The target is a RING-type E3 ubiquitin transferase from Halteria grandinella: MDDTSSQGTPAWVQRCSIISKYVKIGEEDVACAICYAAFKDGEDTSTLKCKHQFHPDCVKEWFKKKAICPVCRASARY

The starting binder is an antibody Fv: VH: EVKLLESGGGLVKPGGSLKLSCTASGIFIRMLEMSWVRQIPEKRLEWVASINHDSKLYYPDSVAGRFTISRDNVRNILYLQMSSLRSEDTALYYCARGIFRDYWGQGTLVTVSS VL: DIVMTQAAFSNPVTLGTSASISCRSTKSVENSDGDEWFYWYLQKPGQSPQLLIYQADVLASGVPNRFSSSGSGTDFTLRISRVEAEDVGVYYCAQTVELPLTFGGGTKLEIK

A model of the two together, with the target as the first chain:
Amino acid sequence: MDDTSSQGTPAWVQRCSIISKYVKIGEEDVACAICYAAFKDGEDTSTLKCKHQFHPDCVKEWFKKKAICPVCRASARY
Amino acid sequence: EVKLLESGGGLVKPGGSLKLSCTASGIFIRMLEMSWVRQIPEKRLEWVASINHDSKLYYPDSVAGRFTISRDNVRNILYLQMSSLRSEDTALYYCARGIFRDYWGQGTLVTVSS
Amino acid sequence: DIVMTQAAFSNPVTLGTSASISCRSTKSVENSDGDEWFYWYLQKPGQSPQLLIYQADVLASGVPNRFSSSGSGTDFTLRISRVEAEDVGVYYCAQTVELPLTFGGGTKLEIK
């Protein structure tokens, strides 16, 4: 079920995030709150309306179930 | 591997104070909601404190004004400062990660007894 | 406060059969967006609680699909198909729709 966004993921989830390159600022690691792995400088991240960042594949899999940010509880819908 | 390790529990008299620690590894707690939940022996679980991703603090009335949750994001340690302890605060204290509390430490025992 | 009520014991079950555990809340656990902030946790003997189900019916990572939850609003049932020995423990329901966060008193699952 890794890449079934058109069939297993509501279309609104796909539209509710922006993919961009991660830019590390300072010494603190920022990590995906789904897999807990730190982002590497320059890798793709998916950013939700609430501004929290995840790996694109992690958020895709997470939102197959519910449209809730795992960091802040905000609805990922518009 | 995620690990949450609580410490700092012990025996204390009523009216006393303790500071609990939860040392985290495998995750960065500064980005997560973190909670303390206690389990009173042979009774239900009771939520005690949360610090959200914005570092806002939440407490039930039973501990408000007596307990303070905080964290050290550099050392990756969550704290619970307890004061004015009462016998009903006797419990095993867990830290738990995230808005769903999907991972819990093993707990540290606080006993409040004269 | 929302009170979560569970029976203290389930009927003892035979290994390989189904078990059901009920939870009732004094208020709906559904928020204004229609999301149900309801959970099941399992505490196995000598262990910390572990999350089984969140958002009323979503299996937590690593939880086998023989666990499921049904119901809505104020009444929820955890169902365990093909009960295994490792399922022994106390099952807690919980809500986070409003503060304070509250847990049920727990239901102990026993094997015959």

The site spans the target's E28 to Y36 loop, strand residue H52, helix residues W62 and K65, and a loop from K66 to S75. Antibody residues are marked heavy or light and numbered sequentially along each chain; unmarked residues are the target's. All structures and shifts in binding are computed predictions, unconfirmed by measurement.

Is the mutant with heavy L32P and light Y54G a better binder than the starting design?

No, it is predicted to bind far worse. Heavy L32 lay against Y36 and light Y54 against W62. The mutant cannot be placed reliably, but proline may distort CDR-H1, while glycine removes an aromatic contact.

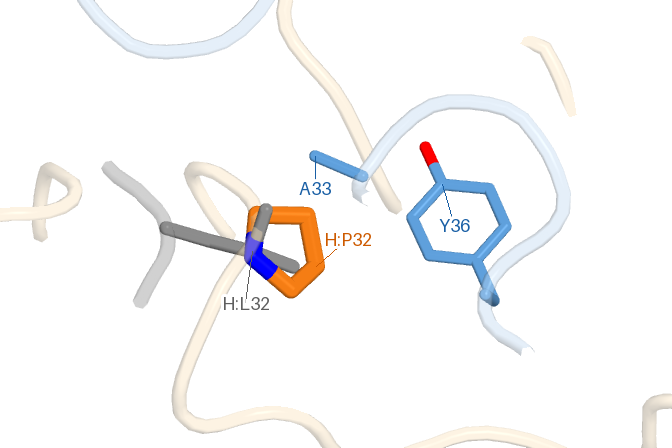
Heavy L32P near A33 and Y36, with the old side chain gray, the new one orange and target residues blue. The close-ups each come from a single predicted structure, whose polar contacts are dashed; only those that persist from model to model count as bonds in the text.

Do heavy R30K and heavy I99P hurt or help?

They hurt predicted binding badly. Heavy R30 formed a salt bridge with E28 and a hydrogen bond to the D29 backbone, while heavy I99 rested on P70 and R73. No dependable pose emerges; lysine may not reproduce arginine's bonds, and proline may bend CDR-H3.

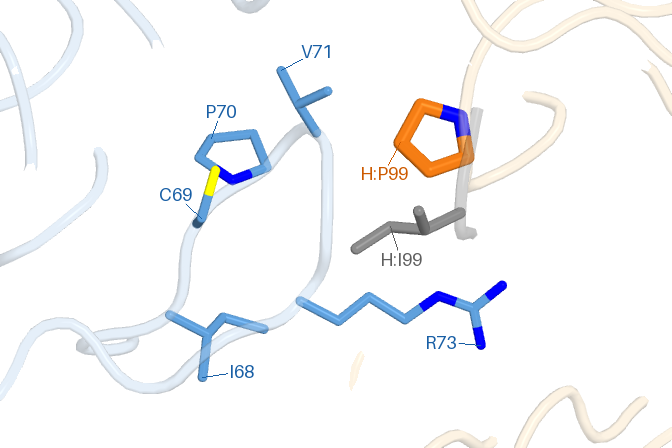
Heavy I99P near I68, P70, V71 and R73.

What do heavy G26V and light T96D do to binding?

They enhance it in the model, and both are kept. Light T96 had no steady partner, whereas aspartate forms a salt bridge with R73, which also gains a hydrogen bond to the heavy I99 backbone. Heavy 26 only grazes Y36 either way, so the charge pairing is the likelier cause.

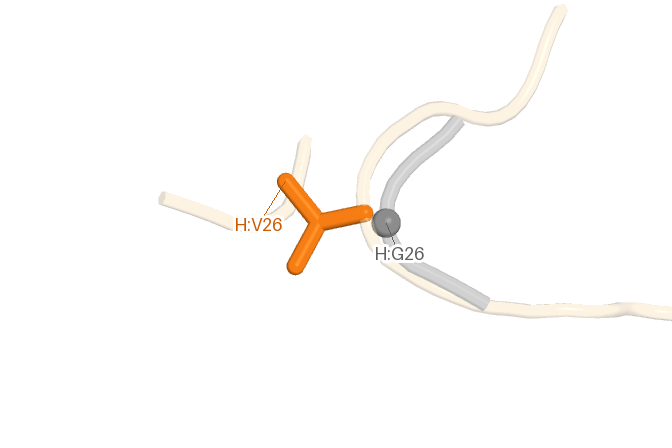
Heavy G26V, with no target residue close enough to draw.

Should heavy L32F and light Y54E go into affinity maturation?

No, together they are predicted to undermine binding severely. Heavy L32 contacted Y36, and light Y54 by now only brushed W62. Without a reliable pose, neither change can be singled out.

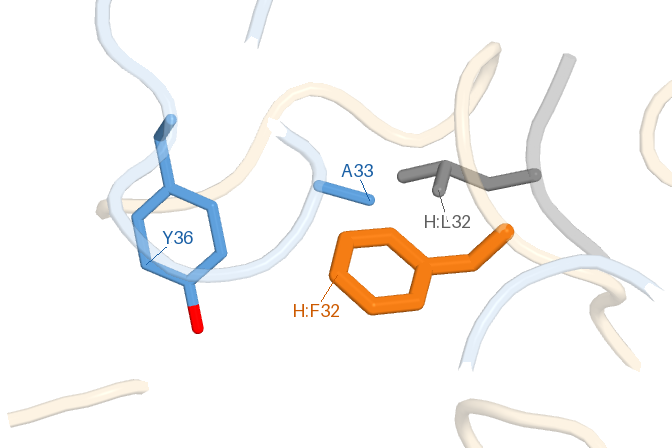
Heavy L32F beside A33 and Y36.

Is the mutant with heavy V26G and light Y54E a poorer binder than the best design so far?

Yes, it is predicted to be poorer. Heavy 26 still skims Y36, but light E54 loses touch with W62, and heavy R97 loses its hydrogen bond to Y36. Glutamate may be a poor neighbour for tryptophan's ring.

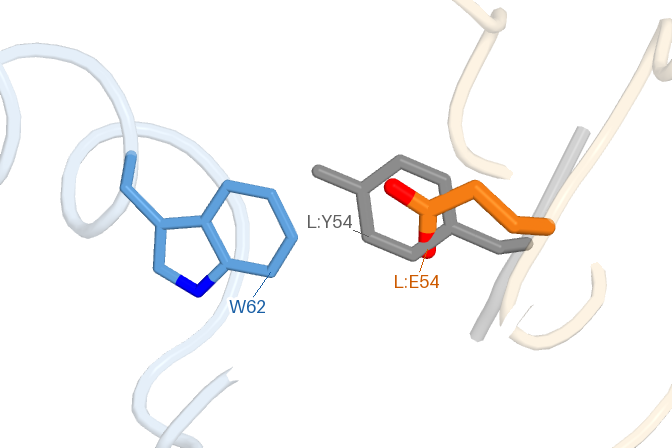
Light Y54E near W62.

Would adopting heavy L32F and heavy R97K improve the design?

Yes, predicted binding improves, and both are kept. Heavy F32 reaches A33 as well as Y36, and heavy K97 preserves arginine's packing and hydrogen bond with Y36. Heavy V2 and heavy V26 now also press on Y36, suggesting a snugger pocket around its ring. Phenylalanine alone therefore seems not to explain its earlier setback.

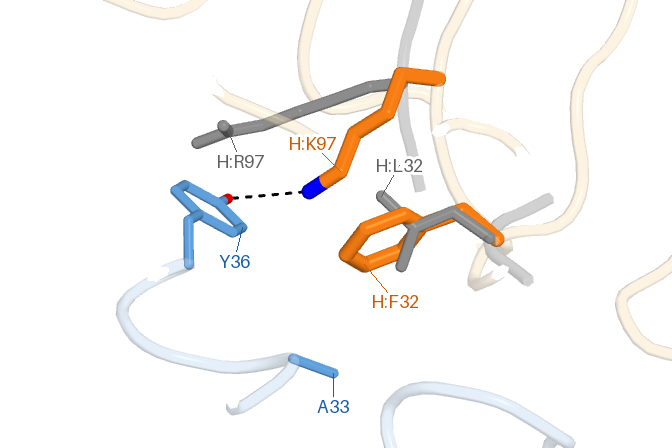
Heavy L32F and heavy R97K beside A33 and Y36.

Does the mutant with heavy R30F and light Y54F bind better than the best design so far?

No, it is modelled to bind worse. Heavy F30 gives up the bonds to E28 and D29, and light F54 no longer holds W62. An uncharged ring probably cannot replace arginine at this acidic patch.

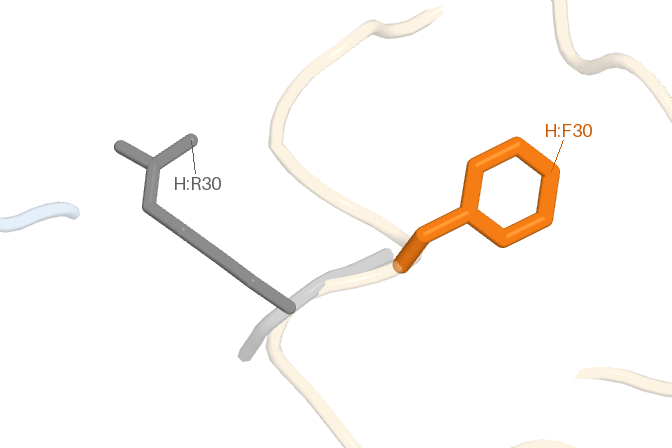
Heavy R30F, with the old binder laid onto the new pose and no target residue close enough to draw.

Do heavy M31Q and heavy H53Y hurt or help?

They help predicted binding, and both are carried forward. Heavy Q31 trades methionine's contact with A33 for V30, stays against A31 and hydrogen bonds to its backbone. Heavy Y53 keeps V71 and C72 and adds H52. Both the amide's bond and the larger ring plausibly contribute.

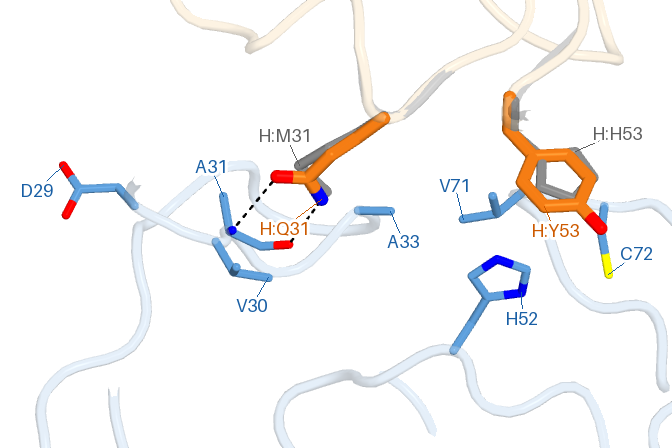
Heavy M31Q and heavy H53Y with V30, A31, H52, V71 and C72.

How do heavy I27P and heavy E33Y affect binding?

They greatly reduce it in the model. Heavy I27 leaned on Y36 and heavy E33 paired with R73; neither replacement finds a lasting partner. New contacts elsewhere apparently cannot make up for the lost packing and negative charge.

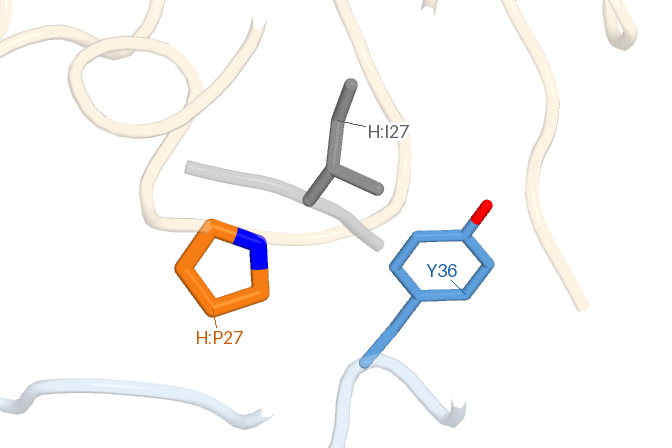
Heavy I27P near Y36.

Are heavy F28V and light W37E worth taking into affinity maturation?

No, they are expected to weaken binding sharply. Heavy V28 loses the ring's contacts with D29 and A31. Light E37 gains a salt bridge with R73 but gives up I68, while heavy E33 loses its own bridge to R73. The extra acid may merely displace an existing partner.

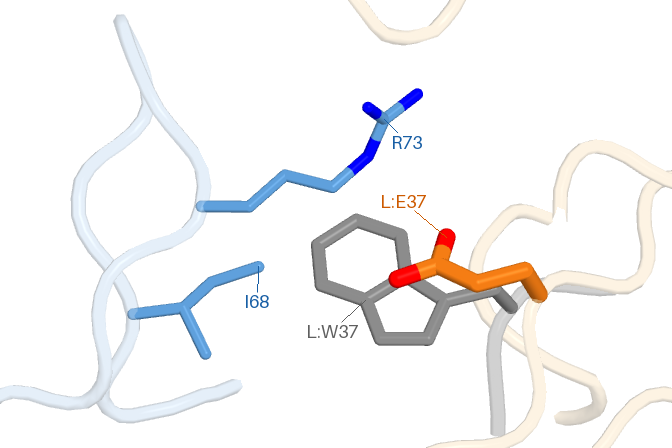
Light W37E beside I68 and R73.

Do heavy F32L and heavy Y103F make a poorer binder?

Yes, computed binding is poorer. Heavy F32 covered A33 and Y36, whereas leucine just grazes A33, and heavy 103 loses its faint touch on Y36. The smaller side chain at heavy 32 probably leaves the pocket underfilled.

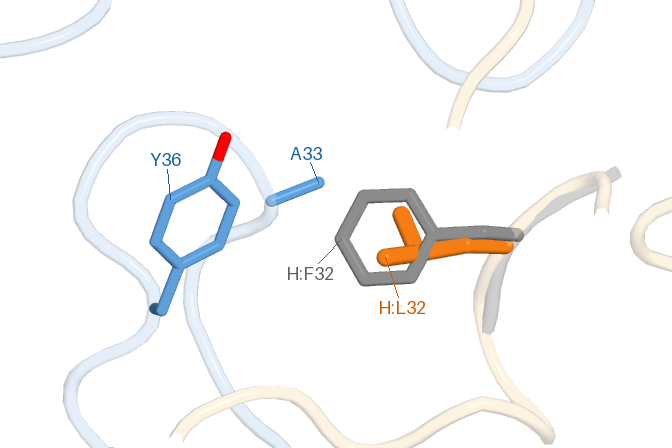
Heavy F32L beside A33 and Y36.

Would switching to heavy R101L and light E30L be an improvement?

No, it is a predicted setback. Leucine removes the positive charge that heavy R101 held near R73, but the heavy I99 backbone bond to R73 also disappears. Light 30 has no steady target contact either way, so the contacts explain this only partly.

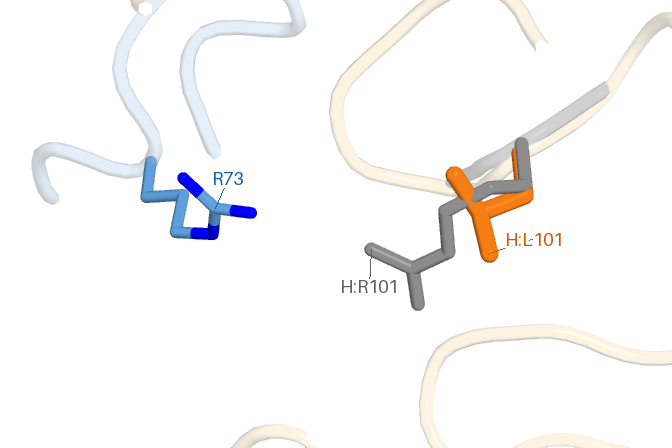
Heavy R101L near R73.

Do heavy I99F and heavy D102E make a better binder?

No, a far worse one is predicted. Heavy F99 adds I68, V71 and C72 to its contacts but loses the backbone bond to R73. Heavy 102 slips away from Y36, and heavy K97 stops packing against it. The bulkier ring may unsettle the surrounding fit.

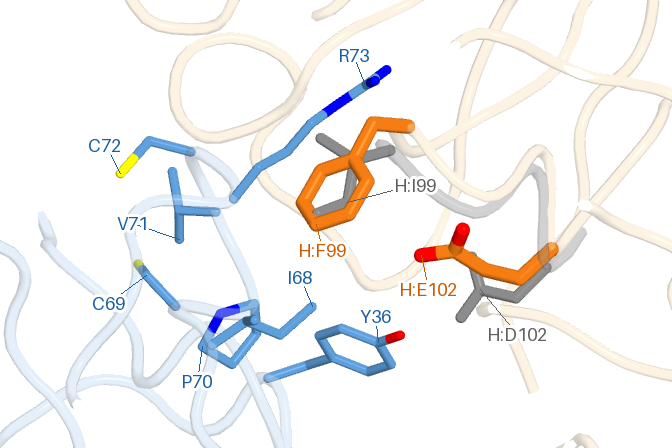
Heavy I99F and heavy D102E with Y36 and the I68 to R73 loop.

Do heavy F32V and heavy I99Y hurt or help?

They hurt modelled binding greatly. Heavy V32 loses Y36 and scarcely reaches A33. Heavy Y99 gains a hydrogen bond to the C69 backbone but, like phenylalanine, loses the backbone bond to R73. Either loss could be responsible.

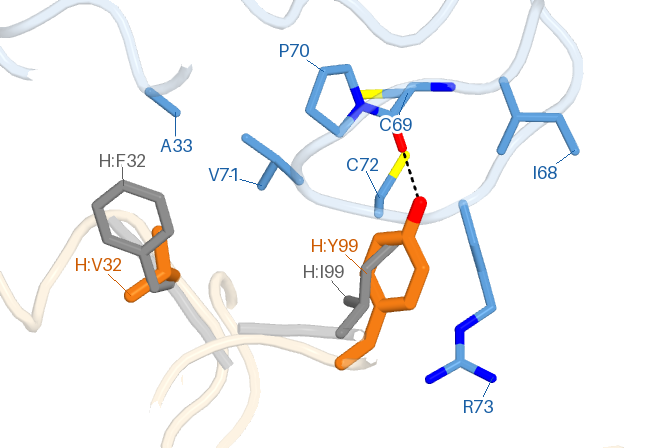
Heavy I99Y and heavy F32V with A33 and the I68 to R73 loop.

What follows from heavy Q31M and heavy K97R?

Predicted binding is much reduced. Heavy M31 regains A33 but loses V30 and the bond to the A31 backbone. Heavy R97 contacts Y36 as lysine did, while light D35 leaves I68 and light Y54 leaves W62. Glutamine's bond may well matter, though neither reversal is isolated.

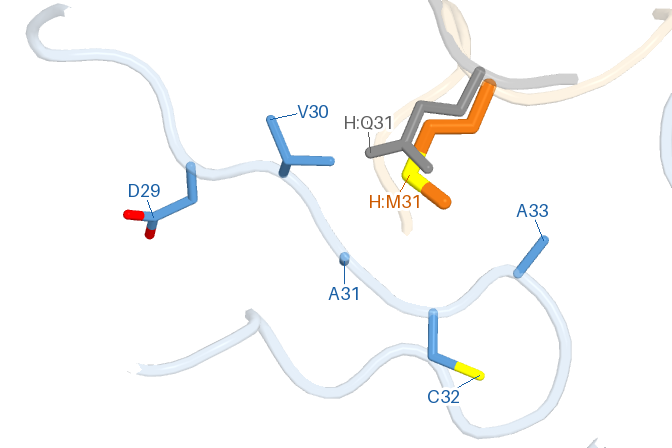
Heavy Q31M beside the D29 to A33 stretch.

Should heavy Y103Q and light L59Y go into affinity maturation?

They are optional: predicted binding is about the same, and they are not kept. Heavy 103 loses a glancing contact with Y36, and light 59 only brushes K65 before and after, so both seem peripheral.

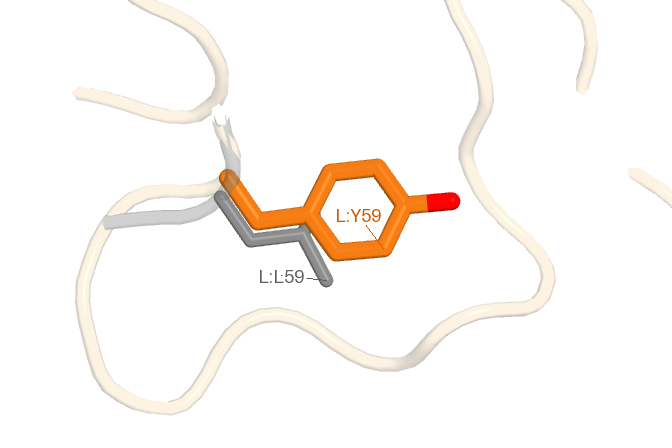
Light L59Y, with no target residue close enough to draw.

Which design is best overall?

It carries heavy G26V, M31Q, L32F, H53Y and R97K with light T96D, and is predicted to bind far better than the start, through a confidently modelled interface: VH: EVKLLESGGGLVKPGGSLKLSCTASVIFIRQFEMSWVRQIPEKRLEWVASINYDSKLYYPDSVAGRFTISRDNVRNILYLQMSSLRSEDTALYYCAKGIFRDYWGQGTLVTVSS VL: DIVMTQAAFSNPVTLGTSASISCRSTKSVENSDGDEWFYWYLQKPGQSPQLLIYQADVLASGVPNRFSSSGSGTDFTLRISRVEAEDVGVYYCAQDVELPLTFGGGTKLEIK

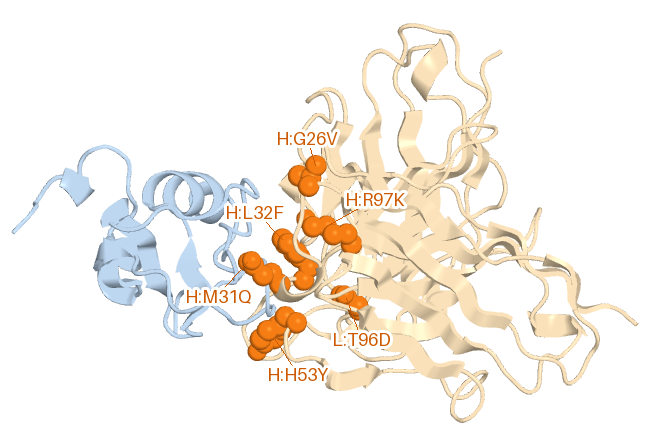
The final complex, with the target pale blue, the binder pale orange and side chains that differ from the start as orange spheres.

What does this target want from a binder?

Since the changes came in pairs, individual preferences are inferences. The predictions favor enclosing Y36 with nonpolar side chains at heavy 2, 26 and 27, phenylalanine at heavy 32 and lysine at heavy 97. Around R73 they favor acids at heavy 33 and light 96, tryptophan at light 37 and isoleucine at heavy 99, with heavy R101 retained despite its charge.

Along E28 to A31, they favor phenylalanine at heavy 28, arginine at heavy 30 and glutamine at heavy 31. Tyrosines suit heavy 53, against H52, and light 54, against W62, while light D57 pairs with K66. They disfavor prolines in the contacting loops, smaller residues at heavy 32, aromatic rings at heavy 99, and trading established salt bridges or backbone hydrogen bonds for bulk.